Biochemist: A lone phenylalanine supplies the only aromatic ring in this site on an Arc family DNA-binding protein from Morganellaceae.

The target is: MAKKDVQLNIRMTQELKDRIEKSAKINNRTINAEAITLIEIALSGVAIPQNLVPDDLITQGIIDEEDRETLNNMLSELIQDQVSKFTEKAVDSLHKSIKTLSDNKTKL

The starting 66-residue minibinder is: NNSPNSPGSRARRRRLIYDIMDFLRDEFEEPVAEFEAAGATAREVREFLVSLTRILLRPVARALSQ

Computed backbone of the complex, before any changes:
């Protein structure tokens, strides 16, 4: 049978609800669609750091404003890639520890 | 040609961006390995790498731009 959409009821402060509504209006989305988008971003584990590139690199002419945006996006992606690789190594180490535990029980 | 929008200037800035990225990628390896050995969390690694980038980006960009 086809799987139906599910409903999740969330209690929140009025302040948070107002912030979600404002964000939805800015992005031309329904409140429901905006909330789903924000949750999906949060669950991805990706937060794009802002203001990584100092303004003086632009005022000194080393890079221009378009380059700032490109560099900030590339740096954010580099950091996320390192964190994802770090996490993957931790999961792999855990899998090895679980296998060792299982194997030791068998040998006894 | 030193015009801000010349093909030569864009090519130089593009190379600078890639050189910065290569330098920082290489610099991240040892600290990440140290955090791994210390049993750090992914959140701690992320916060450290953000902070390290903010500290290094200005001097690295200046050094690589000459």
């Amino acid at each position: 049978m086809a799987k139906k959409d599910v409903q999740l009821n969330i209690r929140m402060t009025q302040e948070l609800k107002d912030r979600i509504e404002k964000s939805a209006k800015i992005n031309n989305r329904t409140i429901n669609a905006e909330a789903i988008t924000l949750i999906e971003i949060a669950l991805s584990g990706v937060a794009i750091p802002q203001n990584l590139v100092p303004d003086d690199l632009i005022t000194q002419g080393i890079i221009d404003e378009e380059d700032r945006e490109t560099l900030n996006n590339m740096l954010s992606e580099l950091i996320q890639d390192q964190v994802s690789k770090f996490t993957e190594k931790a999961v792999d180490s855990l899998h090895k520890s679980i296998k060792t535990l299982s194997d030791n029980k068998t040998k006894l | 040609n030193n015009s801000p929008n010349s093909p030569g200037s864009r090519a130089r800035r593009r190379r600078l961006i890639y050189d910065i990225m290569d330098f920082l990628r290489d610099e991240f390896e040892e600290p990440v390995a140290e955090f791994e050995a210390a049993g750090a969390t992914a959140r701690e690694v992320r916060e450290f790498l953000v902070s390290l980038t903010r500290i290094l980006l200005r001097p690295v960009a200046r050094a690589l731009s000459q």

How do they meet?

Structural biologist: Two binder helices cover a hydrophobic stripe running from target Leu71 to that ring, Phe86, while binder arginines pair with target Asp56, Asp64 and Asp67. All structures and outcomes here are computed predictions, not measurements.

Biochemist: Take M21V+F28L. Binder Met21 lies against target Met74, Leu75 and Leu78, and binder Phe28 against target Leu78 and Ile79. What happens?

Structural biologist: Predicted binding is weaker than at the start. Val21 reaches only target Met74, and Leu28 only Leu78. Thinner coverage of the stripe may be responsible, though neither swap can be blamed alone.

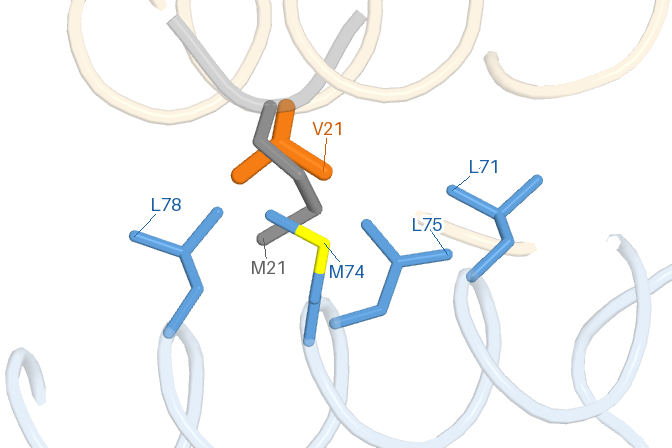
M21V is shown with the old side chain gray, the new one orange, and target Leu71, Met74, Leu75 and Leu78 blue. These views use one predicted model apiece and draw its polar contacts as dashes; the text follows the consensus of the predictions, so the two can differ.

Biochemist: What about A42P+F48Y? Binder Ala42 touches target Phe86, while binder Phe48 has no consistent partner.

Structural biologist: The predicted effect is positive, making this the incumbent, the design we build on. Pro42 meets target Phe86 and Thr87, binder Phe35 joins in against Phe86, and Tyr48 stays unengaged. Fuller enclosure of the target's ring is a plausible reason.

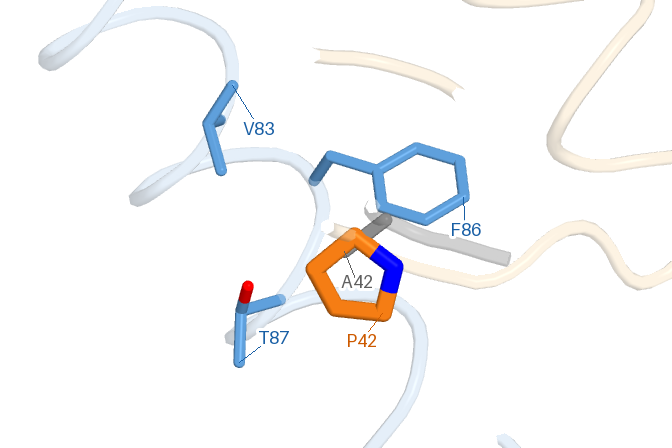
A42P is shown beside target Val83, Phe86 and Thr87.

Biochemist: Binder Pro42 and Val45 both rest on target Phe86, the proline also on Thr87. How does P42V+V45A fare?

Structural biologist: Predicted affinity is far lower, so the incumbent stays. No reliable bound arrangement emerges, and I can only suspect that losing proline's rigidity while shortening its neighbour undermines the packing around that ring.

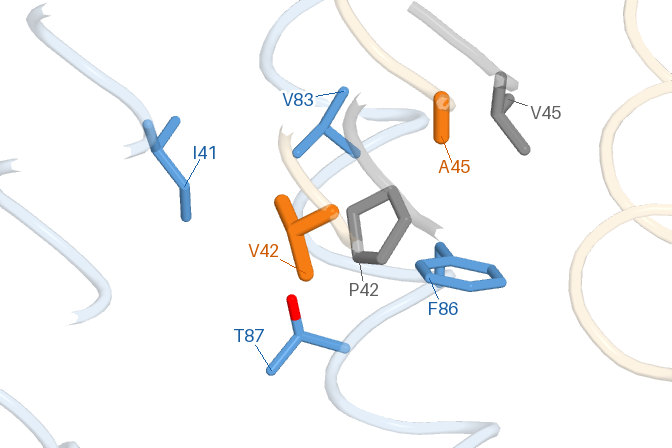
P42V+V45A is shown with target Ile41, Val83, Phe86 and Thr87.

Biochemist: And I20E+V50I? Binder Ile20 contacts target Leu71, and binder Val50 contacts target Pro49 and Ile79.

Structural biologist: This pair is expected to reduce affinity sharply. The binder's placement is too uncertain to read contacts. Burying a charged glutamate against leucine could be costly, but crowding by the larger isoleucine is also possible.

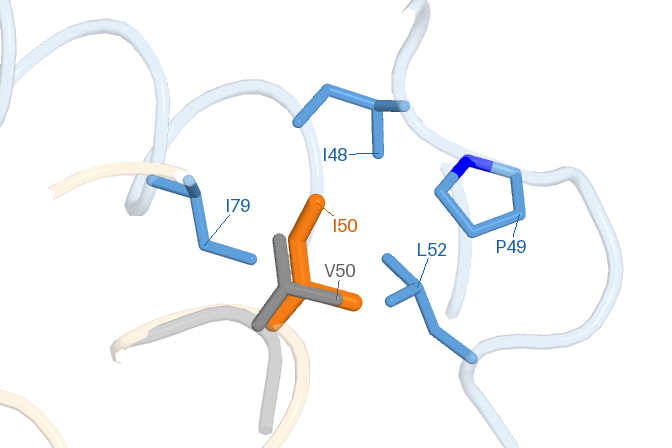
V50I appears among target Ile48, Pro49, Leu52 and Ile79.

Biochemist: Binder Arg54 lies along target Leu52, and binder Leu57 against target Val53, Pro54 and Leu71. What does R54M+L57Y do?

Structural biologist: Predicted binding is much weaker. Met54 keeps target Leu52. Tyr57 keeps target Val53 and Pro54 but trades Leu71 for Asp56, which it hydrogen bonds, and the target's own Leu57. Binder Ile17 also changes partners, so the bulky ring may shift how the helices sit.

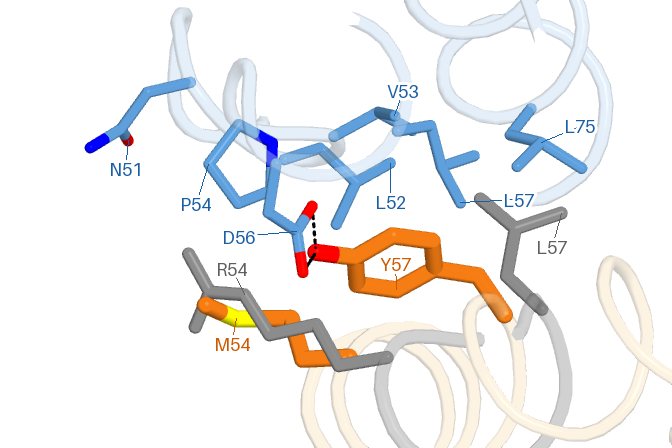
R54M+L57Y is shown near target Leu52, Val53, Pro54, Asp56 and Leu57.

Biochemist: Consider M21W+R62H. Binder Met21 spans target Met74, Leu75 and Leu78, and binder Arg62 forms a salt bridge with target Asp56.

Structural biologist: Predicted affinity is about the same, and the incumbent holds. Trp21 retains target Met74 and Leu78. His62 gives up the bridge, hydrogen bonds to target Gln60 and touches Ile62. Gains and losses may roughly cancel.

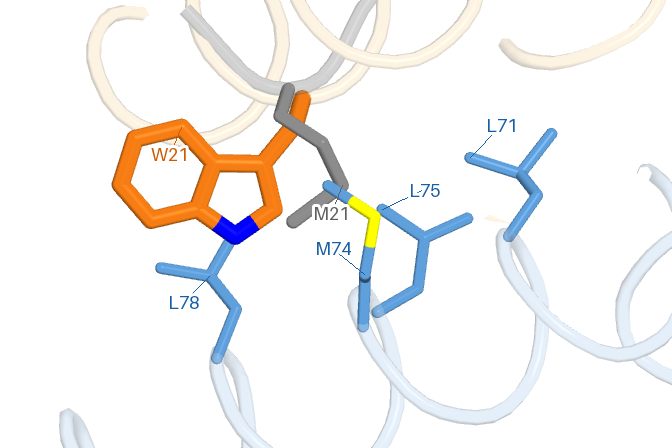
M21W appears beside target Leu71, Met74, Leu75 and Leu78.

Biochemist: What of S9A+V45L? Binder Ser9 makes no lasting contact, and binder Val45 touches target Phe86.

Structural biologist: Predicted binding is stronger, and both swaps carry forward. Ala9 remains unengaged, while Leu45 reaches target Val83 as well as Phe86. Its extra carbon probably fills space beside the ring, although alanine could also help by favoring a helix.

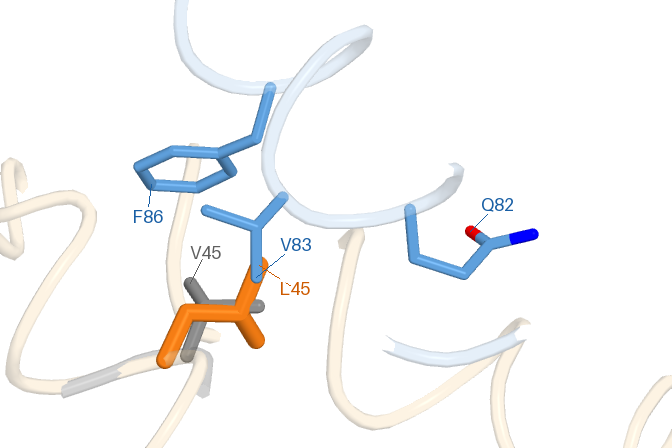
V45L is shown with target Gln82, Val83 and Phe86.

Biochemist: Binder Phe28 sits on target Leu78 and Ile79, and binder Phe35 on target Phe86. What comes of F28Y+F35Y?

Structural biologist: The predicted effect is negative. Both tyrosines keep those partners, so the local contacts don't explain it. Farther away, binder Arg58 loses its packing against target Pro54 and Asp56, perhaps reflecting a shift to accommodate the added hydroxyls.

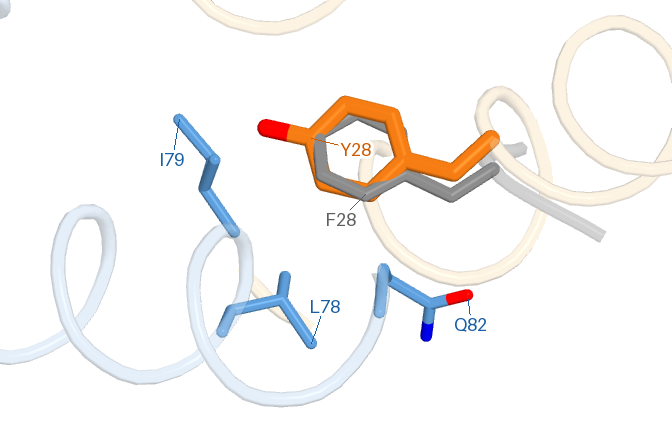
F28Y appears with target Leu78, Ile79 and Gln82.

Biochemist: And R25H+F28M? Binder Arg25 and Phe28 share target Leu78, with the ring also reaching Ile79.

Structural biologist: Predicted binding is essentially unchanged, so neither is kept. Both new residues touch target Leu78, and His25 hydrogen bonds to target Gln82. That bond may offset the contact that position 28 loses with target Ile79.

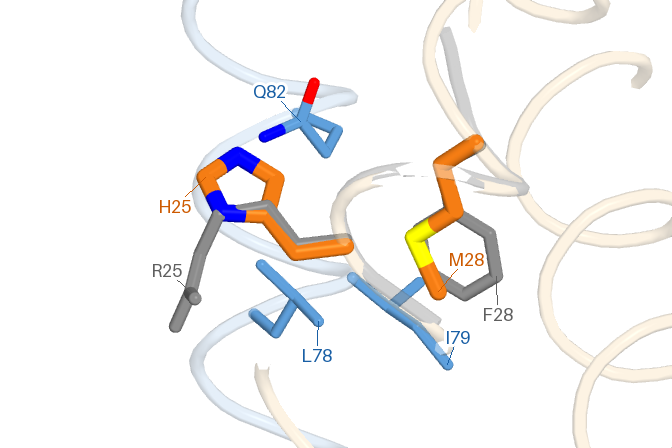
R25H+F28M is shown beside target Leu78, Ile79 and Gln82.

Biochemist: In the incumbent, binder Met21 touches target Leu71, Met74, Leu75 and Leu78, and binder Phe28 still covers target Leu78 and Ile79. How about M21I+F28N?

Structural biologist: The predicted effect is roughly neutral, leaving the incumbent in place. Ile21 holds target Leu71, Met74 and Leu75, while Asn28 hydrogen bonds to target Gln82. Binder Ile17 gains target Leu71, and binder Leu57 gains target Leu75. These additions may compensate for the missing ring.

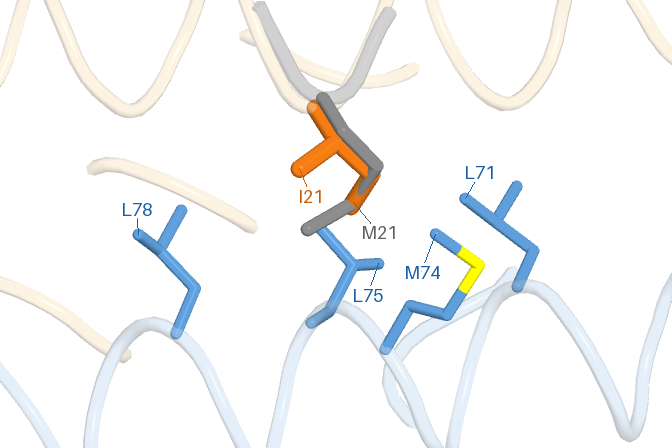
M21I is shown among target Leu71, Met74, Leu75 and Leu78.

Biochemist: R25A+L57F alters binder Arg25, on target Leu78, and binder Leu57, on target Val53, Pro54 and Leu71. What follows?

Structural biologist: Predicted affinity is much lower. Ala25 still touches target Leu78, and Phe57 adds target Leu57, Ile63 and Leu75. However, binder Ile20 loses target Leu71, and binder Ala61 loses target Leu57. The ring may gain its contacts by wedging its neighbours away.

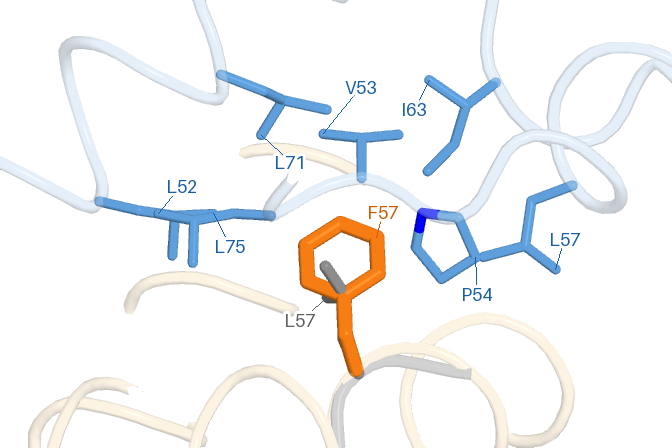
L57F is shown near target Val53, Pro54, Leu57, Ile63, Leu71 and Leu75, with the old binder overlaid on the new pose.

Biochemist: Binder Leu24 only grazes target Leu75 and Leu78, while binder Val50 meets target Pro49 and Ile79. What does L24W+V50Y give?

Structural biologist: It is expected to reduce affinity. Trp24 settles on target Leu75, and Tyr50 exchanges target Pro49 for Leu52 while keeping Ile79. Binder Ile17 and Tyr18 both lose target Met74, suggesting that the added bulk displaces the first helix.

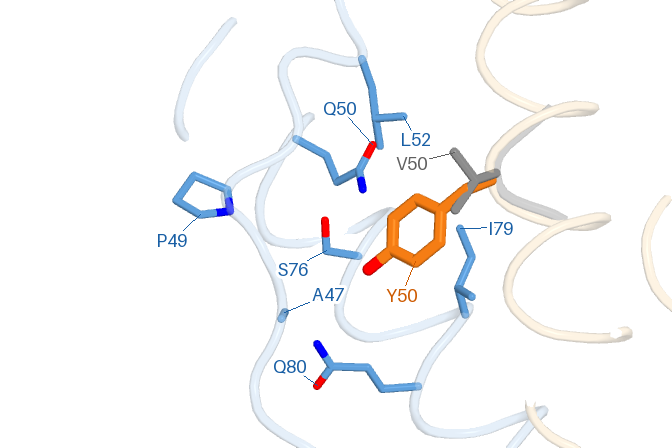
V50Y appears near target Pro49, Gln50, Leu52 and Ile79.

Biochemist: What about L16W+L57F? Binder Leu16 brushes target Ile62 and Ile63, and binder Leu57 contacts target Val53, Pro54 and Leu71.

Structural biologist: The predicted effect is strongly negative. Trp16 engages both isoleucines and Phe57 adds target Leu57 and Leu75, but binder Ile20 again loses target Leu71. Three designs with a ring at binder position 57 fare badly with different companion swaps, which suggests that an aromatic fits poorly there.

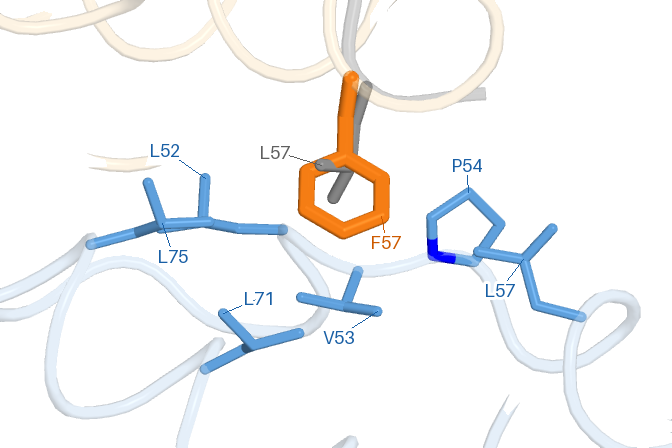
L57F is shown with target Val53, Pro54, Leu57, Leu71 and Leu75.

Biochemist: Binder Met21 covers target Leu71, Met74, Leu75 and Leu78, and binder Arg46 leans on target Val83. How does M21I+R46A fare?

Structural biologist: It is expected to enhance affinity and becomes the incumbent. Ile21 keeps all those partners except target Leu78, and binder Ile17 gains target Leu71. Ala46 just skims target Val46, Ile48, Ile79 and Val83. Removing a charge from those greasy surroundings may help. Alternatively, M21I may bring a benefit that F28N masks in the earlier pairing.

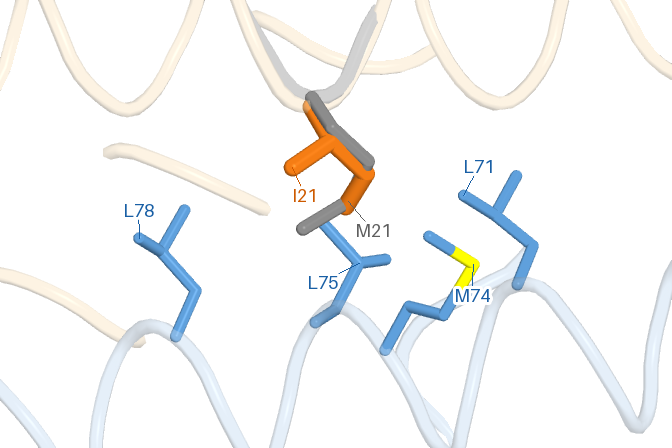
M21I appears beside target Leu71, Met74, Leu75 and Leu78.

Biochemist: And R25P+R62S? Binder Arg25 touches target Leu78, while binder Arg62 bridges to target Asp56 and hydrogen bonds to Gln60.

Structural biologist: Predicted binding is weaker. Pro25 keeps target Leu78, but Ser62 finds no stable partner. Binder Arg10 and Arg13 also lose salt bridges to target Glu66 and Asp64, respectively. Lost charge pairing and a proline straining the middle of a helix are both plausible causes.

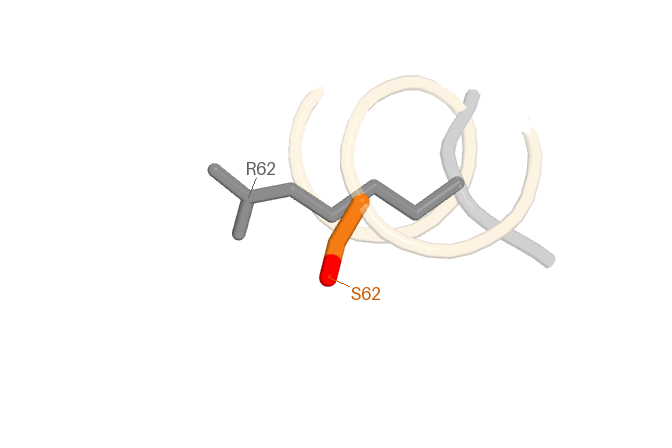
R62S is shown with the old binder overlaid on the new pose and no target residue near enough to draw.

Biochemist: Binder Asn5 sits in a loop without a regular target contact, and binder Tyr18 touches target Met74. What does N5G+Y18R do?

Structural biologist: Predicted affinity hardly moves, and the incumbent stays. Neither Gly5 nor Arg18 holds on to the target, so the tyrosine's contact seems to contribute little.

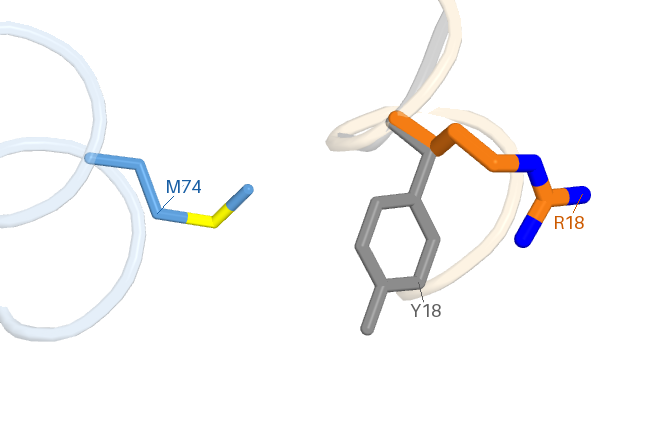
Y18R is shown near target Met74.

Biochemist: What about Y18R+S51R? Binder Tyr18 again starts on target Met74, and binder Ser51 has no persistent partner.

Structural biologist: The predicted effect is about neutral, so neither swap is kept. Neither arginine engages the target consistently. The tyrosine again looks dispensable, perhaps because binder Ile17 and Ile21 already cover target Met74.

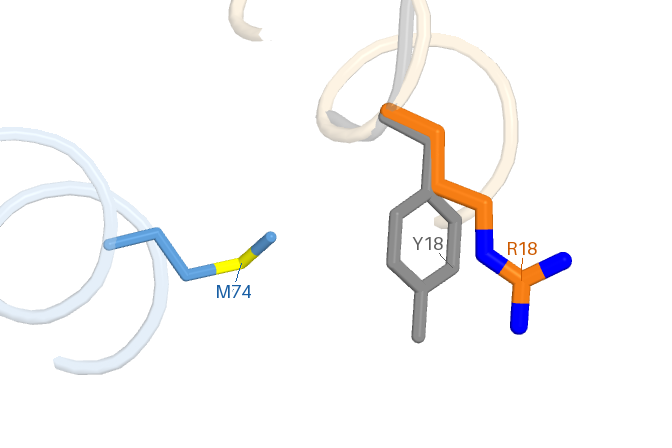
Y18R appears alongside target Met74.

Biochemist: Which design comes out best overall?

Structural biologist: The one carrying S9A+M21I+A42P+V45L+R46A+F48Y. Its predicted binding is far stronger than the starting design's, and its interface is modelled with confidence.

Its sequence is: NNSPNSPGARARRRRLIYDIIDFLRDEFEEPVAEFEAAGATPRELAEYLVSLTRILLRPVARALSQ

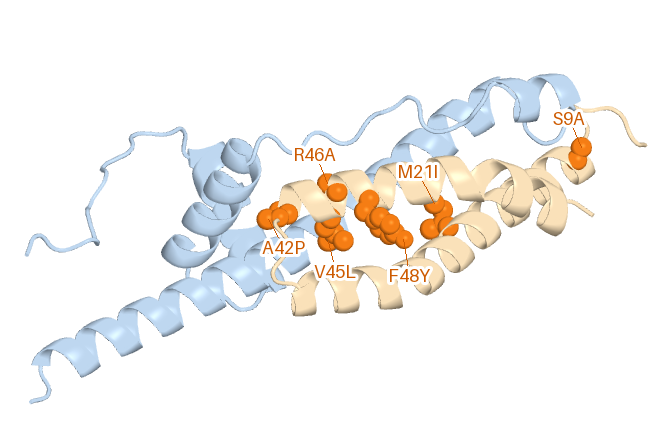
The final complex shows the target in pale blue and the binder in pale orange, with side chains that differ from the start as orange spheres.

Biochemist: So what does this target want from a binder?

Structural biologist: The predictions favor close hydrophobic cover of the stripe. Binder Pro42 and Leu45, together with Phe35, surround target Phe86. Binder Ile17, Ile20 and Ile21 cover the patch formed by target Leu71, Met74 and Leu75, while binder Phe28 and Leu49 meet target Ile79. At binder position 57 they favor leucine, against target Val53 and Pro54, and at 46 a small, uncharged side chain appears suitable.

At the acidic edge they favor arginines: binder Arg10 for target Glu66, Arg13 for target Asp64 and Asp67, and Arg58 and Arg62 for target Asp56. Binder position 18 looks forgiving, and 28 accepts some replacements when a hydrogen bond to target Gln82 appears.

Because the swaps come in pairs, each warning is an inference. On the binder, the predictions argue most consistently against aromatics at 57. They also disfavor shrinking 21 and 28 together, valine at 42 with alanine at 45, tyrosines at both 28 and 35, and large rings at both 24 and 50. A charge at 20, a proline at 25 and a short side chain at 62 are suspect too.